A surface that mixes carboxylates with exposed hydrocarbon sets a binder two tasks at once. It must shield the nonpolar groups from water while giving any polar group it buries a partner to replace the water lost. The site considered here, formed by helices and loops of a DUF2695 domain-containing protein from Pseudomonadota, is such a surface, and the binder is a nanobody. All structures and binding effects described here are computed, and none is measured.

The target sequence, which may be one domain of the protein: MKTALGSRVAFMKTEDRNRKNAWKAQQRQEAQSAFPLSNVLLESLFQSVETRVENEGCDHTYRFTSGWLSDHQLASTPVLDWLAEHGGFCDCEVVANARDHWEQNK

The starting nanobody: QVQLQESGGGLVQPGGSLRLSCAASGSTGPLFGMGWYRQVPGKERELVATISRRGSTNFADSARGRFTISRGNAKNTVYLQMNNLKPEDTAVYYCWSQESPFSEEKTWGQGTQVTVSS

Computed backbone of the complex, before any changes:
Amino acid sequence: MKTALGSRVAFMKTEDRNRKNAWKAQQRQEAQSAFPLSNVLLESLFQSVETRVENEGCDHTYRFTSGWLSDHQLASTPVLDWLAEHGGFCDCEVVANARDHWEQNK
Amino acid sequence: QVQLQESGGGLVQPGGSLRLSCAASGSTGPLFGMGWYRQVPGKERELVATISRRGSTNFADSARGRFTISRGNAKNTVYLQMNNLKPEDTAVYYCWSQESPFSEEKTWGQGTQVTVSS
């Protein structure tokens, strides 16, 4: 049986951990609600752009990202705005920054 | 044609601070994105920080927690506050901008030298 002091300390740590976990879950849900496409489509986008950047390099535009969106008949503006909010201002930044945000929150 | 002018670079001791400024001219509205890259001689430019026209920020791991970025959309200015500078931060710092998501290329400034040395 823990001492009275030890029991109070364990109770306080558990409550702090629960609040931290709830906050993290809320942040992840908020991030997911802002995704402009399904996870299947976002994975396809990031994989396609990564392959093109690896093979052909980045010219610091959205040429591969925009091409993928056009090929899938998807509206560009909501996706490009979301990518920019997460540090993706060209194809290599899409793969490096926006994909990392997505991987952490998907 | 958007043109960028950086200022604020210089020599500073380790642990010191510098504030870089960049002013854009030749645009009629808030630029889609602005930010900073840096380049050490013999290496490719690397991202330091970005800021969207809505104010969302992103940082390279090496800058996160030490640097902050802000912008004034009315004047299309961007600022990089660099704190707790380290010798590894020594580089030429380039402001960049993107006028729209459909711009063919980013516009780059001429660069400002930051040197962190005792």

Residues are numbered sequentially along each chain, without an antibody numbering scheme. In the starting model, the nanobody's Phe32, Thr50 and Trp96 gather around the target's Phe89. Its Ser52 and Ser56 hydrogen-bond to the target's Glu85, and its Tyr37 to the target's Glu93. Each step mutates one nanobody residue in the best design so far and is judged against that design.

## Step 1: Phe32Tyr

Phe32, in CDR1, rests against the target's Ala84 and Phe89. Adding a hydroxyl with Phe32Tyr is predicted to destabilize the complex, and the mutation is dropped. The variant cannot be placed reliably on the target, so its contacts are unknown. A polar group may be costly in these nonpolar surroundings.

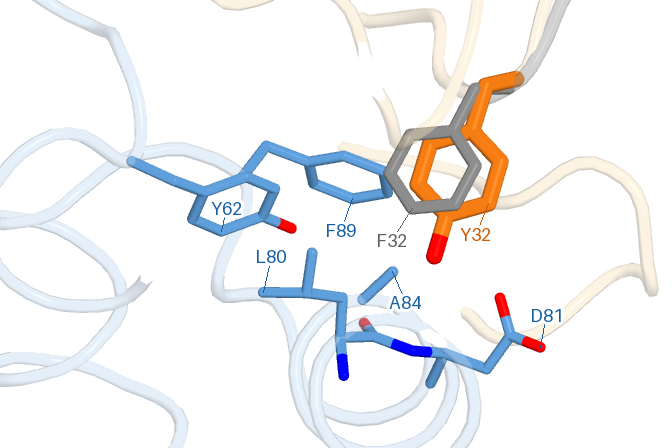
Phe32Tyr is laid onto the earlier pose near the target's Ala84 and Phe89, with the old side chain gray, the new one orange and target residues blue. Dashes in these pictures mark polar contacts in a single prediction; a bond that most other predictions lack is treated as absent in the text.

## Step 2: Gly33Tyr

The neighboring Gly33 only grazes the target's Phe89. With Gly33Tyr, the nanobody is predicted to bind more weakly, so glycine stays. No dependable binding geometry emerges. There may be too little room for a ring, or the backbone may need glycine's flexibility.

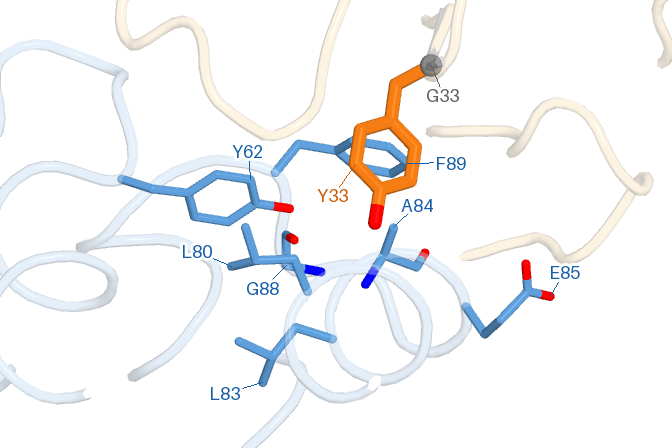
Gly33Tyr is superimposed on the earlier pose, with the target's Tyr62, Ala84 and Phe89.

## Step 3: Pro101Phe

Pro101, in CDR3, lies against the target's Leu80. Pro101Phe is predicted to destabilize the complex and is set aside. The variant's position on the target is uncertain. Phenylalanine could suit a leucine neighbor, but it gives up proline's restraint on the backbone, which may help shape the loop.

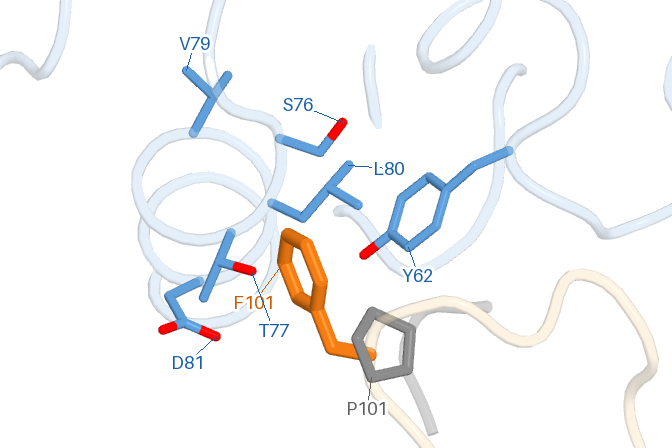
Pro101Phe is overlaid on the earlier pose beside the target's Thr77, Leu80 and Asp81.

## Step 4: Lys106Ser

Lys106, in CDR3, hydrogen-bonds to the backbone of the target's His60 and Phe89. The Lys106Ser variant is predicted to bind more weakly, and lysine remains. Its complex is not modelled with confidence, but serine is probably too short to reach those backbone groups, and it lacks a positive charge.

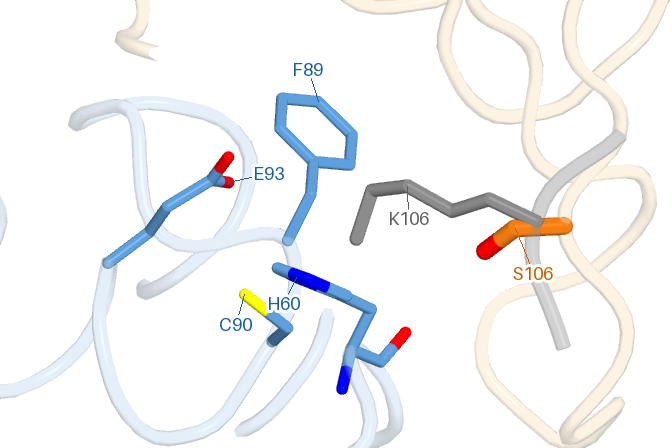
Lys106Ser is shown on the earlier pose with the target's His60, Phe89, Cys90 and Glu93.

## Step 5: Arg54Lys

Arg54, in CDR2, leans on the target's Glu85. Arg54Lys is predicted to stabilize the complex, and this variant becomes the best design so far. Lysine touches the same glutamate and keeps a positive charge near it. The contacts do not explain why it does better than arginine.

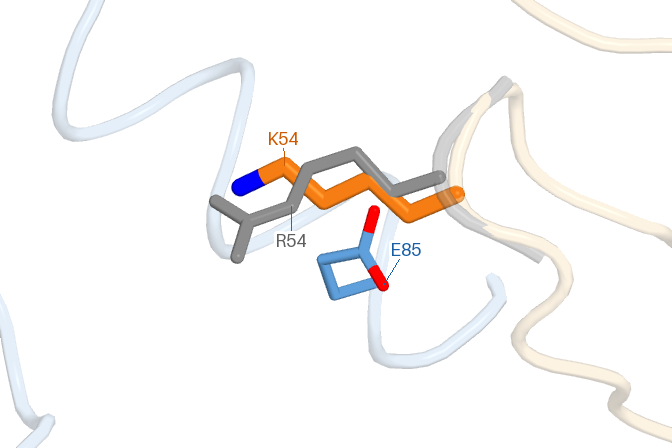
Arg54Lys is seen beside the target's Glu85.

## Step 6: Trp96Ile

Trp96, at the base of CDR3, presses against the target's Phe89. Trp96Ile is predicted to destabilize the complex severely and is rejected. No trustworthy arrangement of the pair is found. A small branched side chain presumably cannot replace the broad face that the indole offers the target's ring.

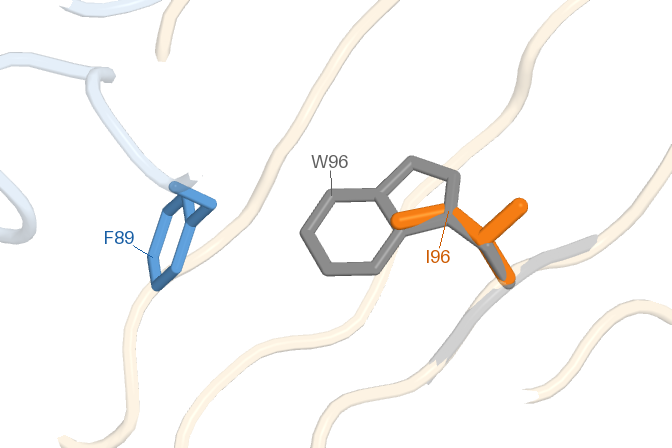
Trp96Ile is placed on the earlier pose next to the target's Phe89.

## Step 7: Glu104Gln

Glu104, in CDR3, makes only glancing contact with the target's Thr61. The nanobody carrying Glu104Gln is predicted to bind more tightly, and the mutation is carried forward with Arg54Lys. Glutamine's contact with the threonine is just as faint. Because the shape hardly changes, the likely benefit is the removal of a negative charge facing an acidic site.

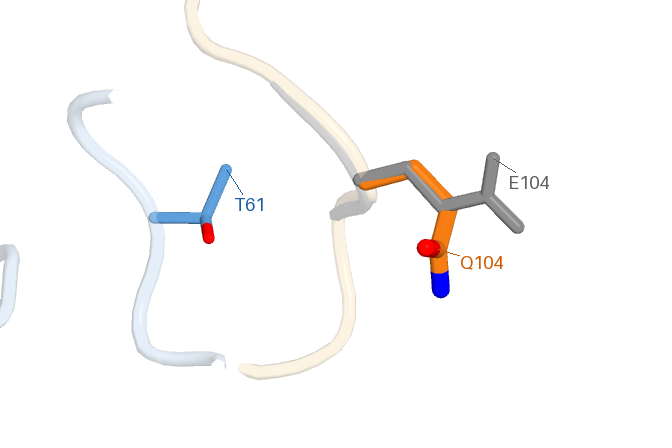
Glu104Gln appears alongside the target's Thr61.

## Step 8: Asn58Gln

Asn58, in CDR2, sits against the target's Gly87. Lengthening it with Asn58Gln is predicted to destabilize the complex, so asparagine is retained. Glutamine still meets the glycine, and the contacts give no clear reason for the loss. The shorter amide may fit more easily against the target's backbone.

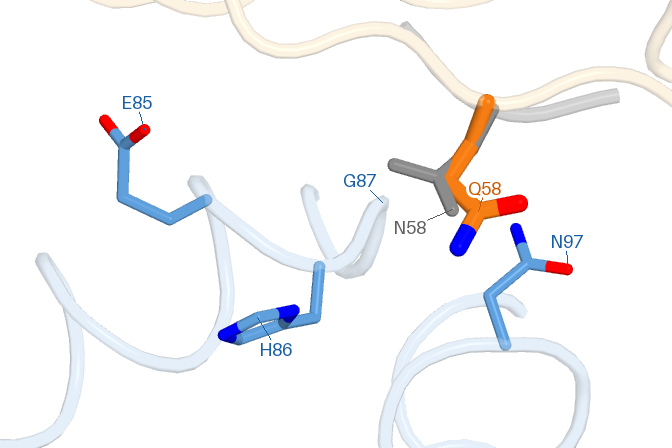
Asn58Gln is drawn with the target's Glu85, His86, Gly87 and Asn97.

## Step 9: Pro101Arg

Pro101Arg replaces the proline that contacts the target's Leu80. Predicted binding is essentially unchanged, and the best design so far keeps proline. Arginine lies along the target's Thr77 and Leu80 and forms a salt bridge with its Asp81. Elsewhere, the target's Glu93 gains a salt bridge from the nanobody's Lys106 and further contact with its Tyr37. These gains may only offset the cost of desolvating charges and loosening the loop.

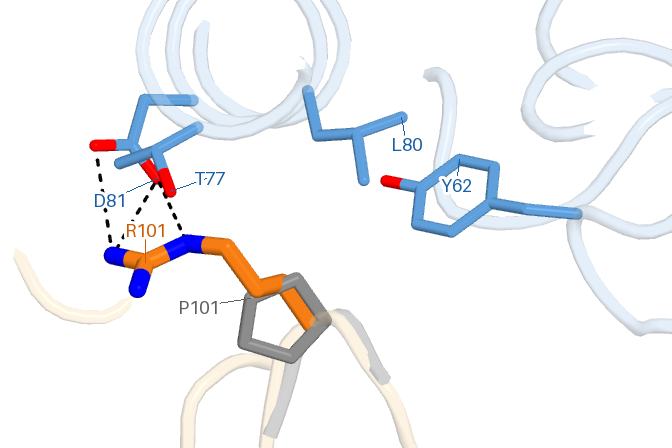
Pro101Arg is shown among the target's Tyr62, Thr77, Leu80 and Asp81.

## Step 10: Lys54Glu

Lys54 rests on the target's Glu85, and Lys54Glu reverses its charge. The variant is predicted to bind far more weakly and is discarded. The new carboxylate lies close to that of the target's Glu85, making repulsion the likely cause. The nanobody's Lys106 also loses its backbone bond to the target's His60. Added contacts from the nanobody's Lys106 and Tyr37 to the target's Glu93 do not compensate.

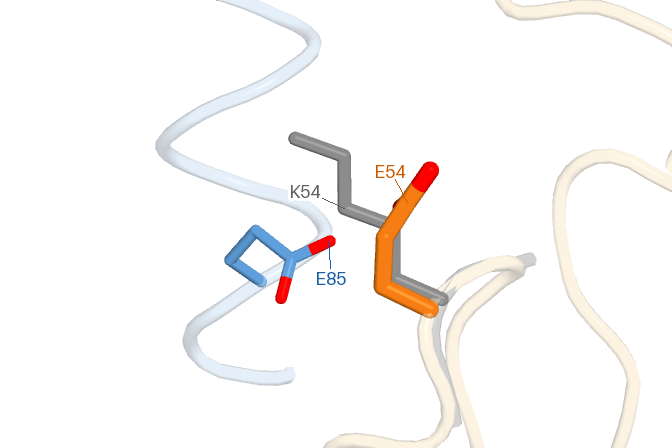
Lys54Glu is pictured with the target's Glu85.

## Step 11: Gln104Asp

Gln104 just brushes the target's Thr61. A large destabilization of the complex is predicted for Gln104Asp, so glutamine stays. The variant's placement is unreliable, but the result agrees with step 7: both acidic residues fare worse here than the neutral amide. Charge probably matters even at this marginal contact, and aspartate's shorter side chain may also disturb the loop.

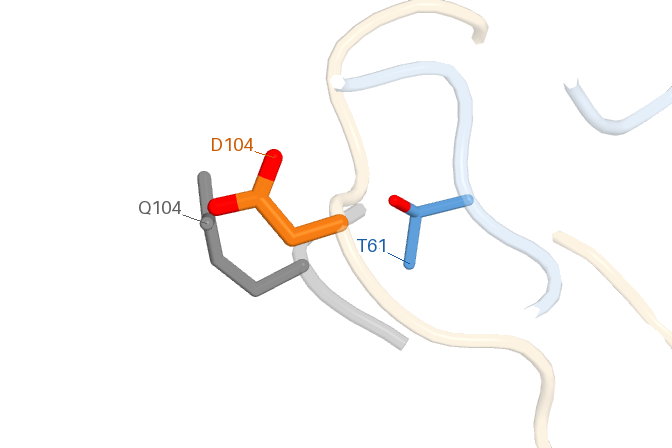
Gln104Asp is viewed near the target's Thr61.

## Step 12: Pro101Phe

Pro101, still against the target's Leu80, is again mutated to phenylalanine, now in the design with Lys54 and Gln104. The variant is predicted to bind more weakly and is not kept. This time the ring can be placed, touching the target's Thr77 and Leu80. The nanobody's Lys106 trades its backbone bond to the target's His60 for a salt bridge with the target's Glu93. Phenylalanine may pay the same price as arginine for displacing proline, without an ion pair of its own to recover it.

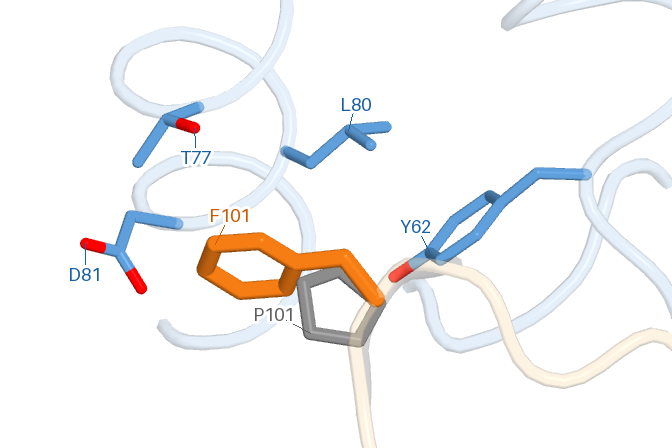
Pro101Phe is displayed with the target's Tyr62, Thr77, Leu80 and Asp81.

## Step 13: Phe102Tyr

Phe102, in CDR3, skims the target's Ser76, Thr77 and Leu80. Phe102Tyr is predicted to destabilize the complex and goes no further. Tyrosine does hydrogen-bond to the target's Thr77, while the nanobody's Lys106 again exchanges the target's His60 for its Glu93. A hydrogen bond at the edge of an interface competes with water and may be worth too little to pay for that rearrangement.

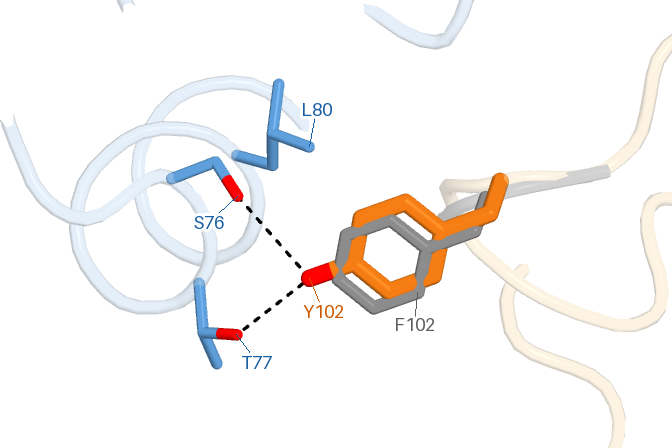
Phe102Tyr is shown near the target's Ser76, Thr77 and Leu80.

## Step 14: Asn58Asp

Asn58Asp keeps the size of the side chain that meets the target's Gly87 but makes it negative. The nanobody is predicted to bind much more weakly, and asparagine remains. With no credible pose to inspect, the cause is uncertain. Aspartate loses the amide's hydrogen-bond donor and brings a charge toward an acidic surface, which could explain why it does worse than glutamine.

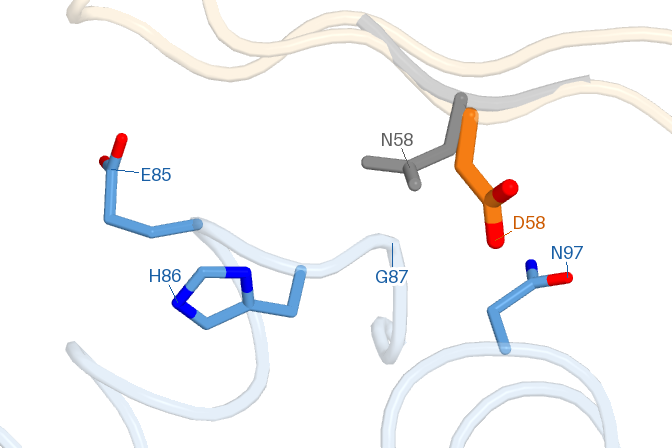
Asn58Asp is laid over the earlier pose by the target's Glu85, His86, Gly87 and Asn97.

## Step 15: Ser52Ile

Ser52, in CDR2, hydrogen-bonds to the target's Glu85. Ser52Ile is predicted to destabilize the complex strongly and is dropped. The modelled placement is doubtful. Isoleucine cannot donate a side-chain hydrogen bond, and it probably crowds the carboxylate while depriving it of a partner.

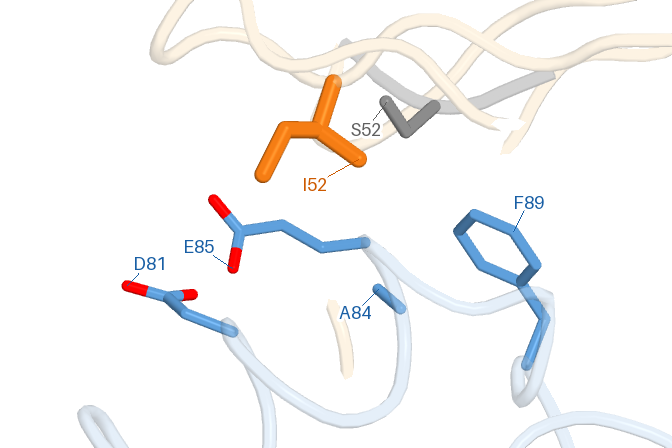
Ser52Ile is seen with the target's Asp81, Ala84, Glu85 and Phe89.

## Step 16: Phe32His

In the best design so far, Phe32 contacts the target's Tyr62 as well as its Ala84 and Phe89. Phe32His is predicted to make the nanobody bind far more weakly, so phenylalanine stays. Histidine still touches the target's Ala84 and Phe89 and hydrogen-bonds to its Tyr62, while the nanobody's Tyr37 gains contact with the target's Glu93. Taken with step 1, this suggests that a fully nonpolar ring is worth more here than an added hydrogen bond.

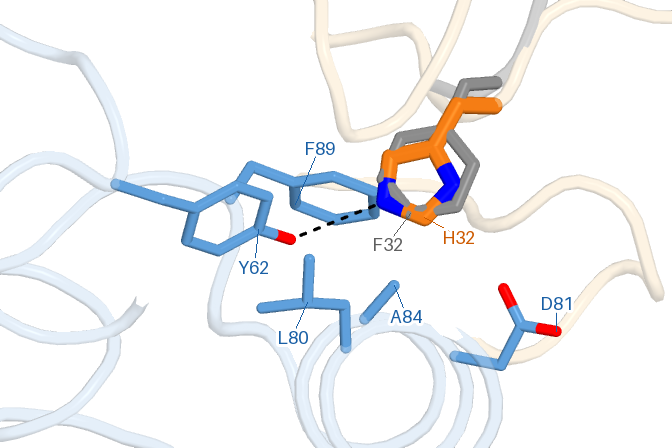
Phe32His is drawn amid the target's Tyr62, Leu80, Ala84 and Phe89.

## Step 17: Ile51Gly

Ile51, in CDR2, has only marginal contact with the target's Phe89. Removing its side chain with Ile51Gly is predicted to destabilize the complex, and the mutation is not adopted. The faint contact persists, so the interface offers no explanation. Isoleucine at this position usually faces the nanobody's core and may support the loop from behind.

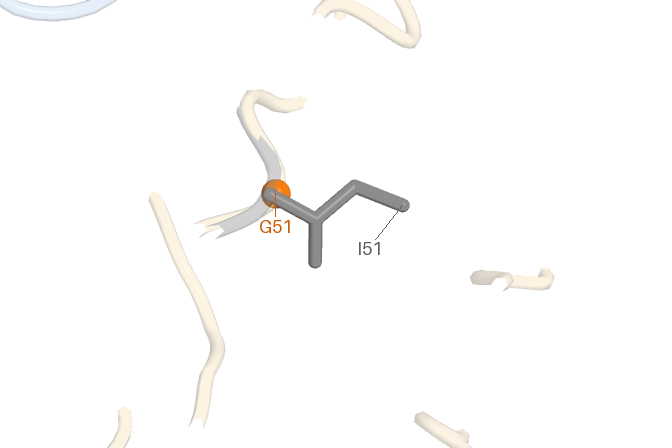
Ile51Gly is shown alone, with no target residue close enough to be drawn.

## Step 18: Ser52Phe

Ser52Phe puts an aromatic ring in place of the hydroxyl that bonds to the target's Glu85. The variant is predicted to bind much more weakly, leaving serine in place. As with isoleucine, no reliable complex is obtained. Both replacements are larger and nonpolar, so the lost hydrogen bond and the added bulk cannot be separated as causes.

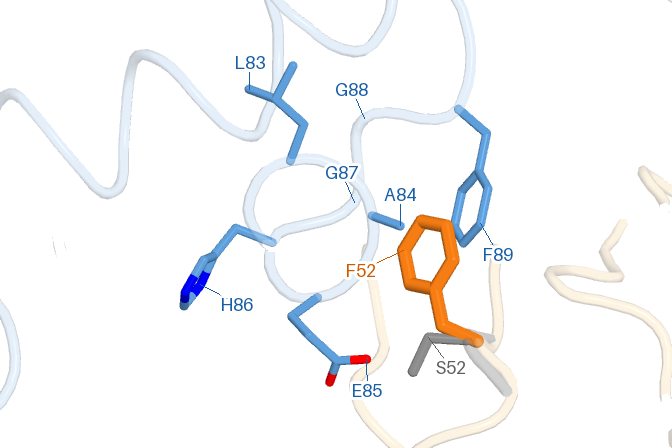
Ser52Phe is superimposed on the earlier pose near the target's Ala84, Glu85, Gly87 and Phe89.

## Step 19: Lys106Arg

Lys106 hydrogen-bonds to the backbone of the target's His60 and Phe89. Lys106Arg is predicted to stabilize the complex greatly, and it is kept. Arginine retains the backbone bond to the target's Phe89, lies against its His60 and Cys90, and forms a salt bridge with its Glu93. The nanobody's Gln98 also gains a bond to the backbone of the target's Phe89. The broad guanidinium group probably serves backbone and carboxylate together better than lysine's compact amine, while serine offers neither the reach nor the charge.

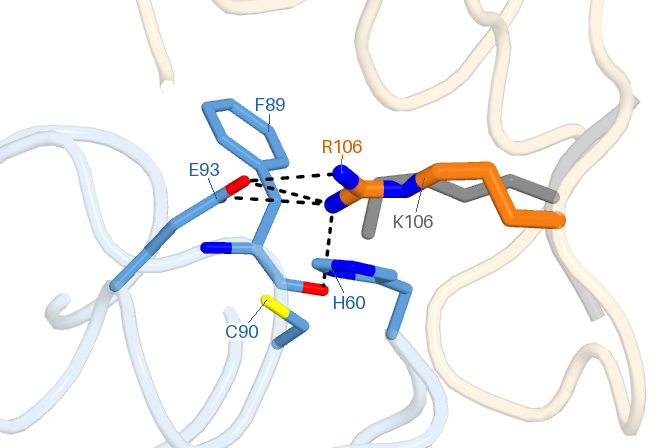
Lys106Arg is shown with the target's His60, Phe89, Cys90 and Glu93.

## The resulting design

The best design overall is Arg54Lys + Glu104Gln + Lys106Arg. Its interface is modelled with confidence, and it is predicted to bind far more tightly than the starting nanobody.

Its sequence: QVQLQESGGGLVQPGGSLRLSCAASGSTGPLFGMGWYRQVPGKERELVATISRKGSTNFADSARGRFTISRGNAKNTVYLQMNNLKPEDTAVYYCWSQESPFSQERTWGQGTQVTVSS

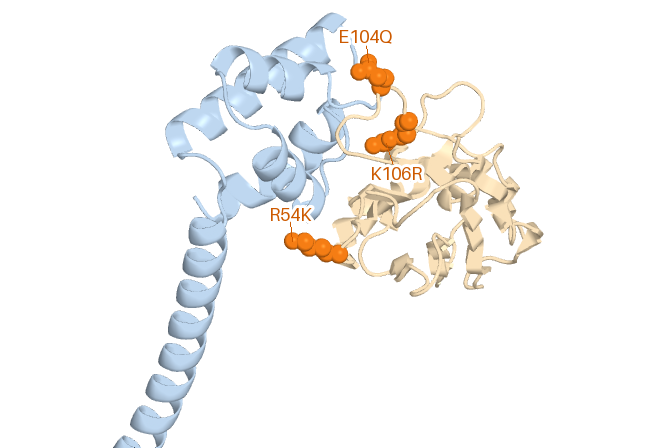
The whole final complex has the target in pale blue, the nanobody in pale orange and the side chains changed by Arg54Lys + Glu104Gln + Lys106Arg as orange spheres.

## What this target wants

The predictions favor an aromatic enclosure for the target's Phe89, built from the nanobody's Phe32 and Trp96, with Thr50 alongside and glycine kept at position 33. Around it, they favor partners for the target's acids. Its Glu85 is met by the nanobody's small hydroxyl donors Ser52 and Ser56, with the positive Lys54 nearby. Its Glu93 is met by the nanobody's Tyr37 and Arg106, and that arginine, which also bonds to the target's backbone, brings the largest predicted gain.

Elsewhere on the nanobody, the predictions favor neutral amides, asparagine at 58 and glutamine at 104, and the retention of Ile51 and Phe102. Proline and arginine do about equally well at 101. They disfavor acidic residues at 54, 58 and 104, polar rings at 32, phenylalanine at 101, bulky nonpolar groups at 52, and shortened side chains at 96 and 106. An extra hydrogen bond or salt bridge does not by itself improve predicted binding, and it seems to help only when the side chain also suits its surroundings.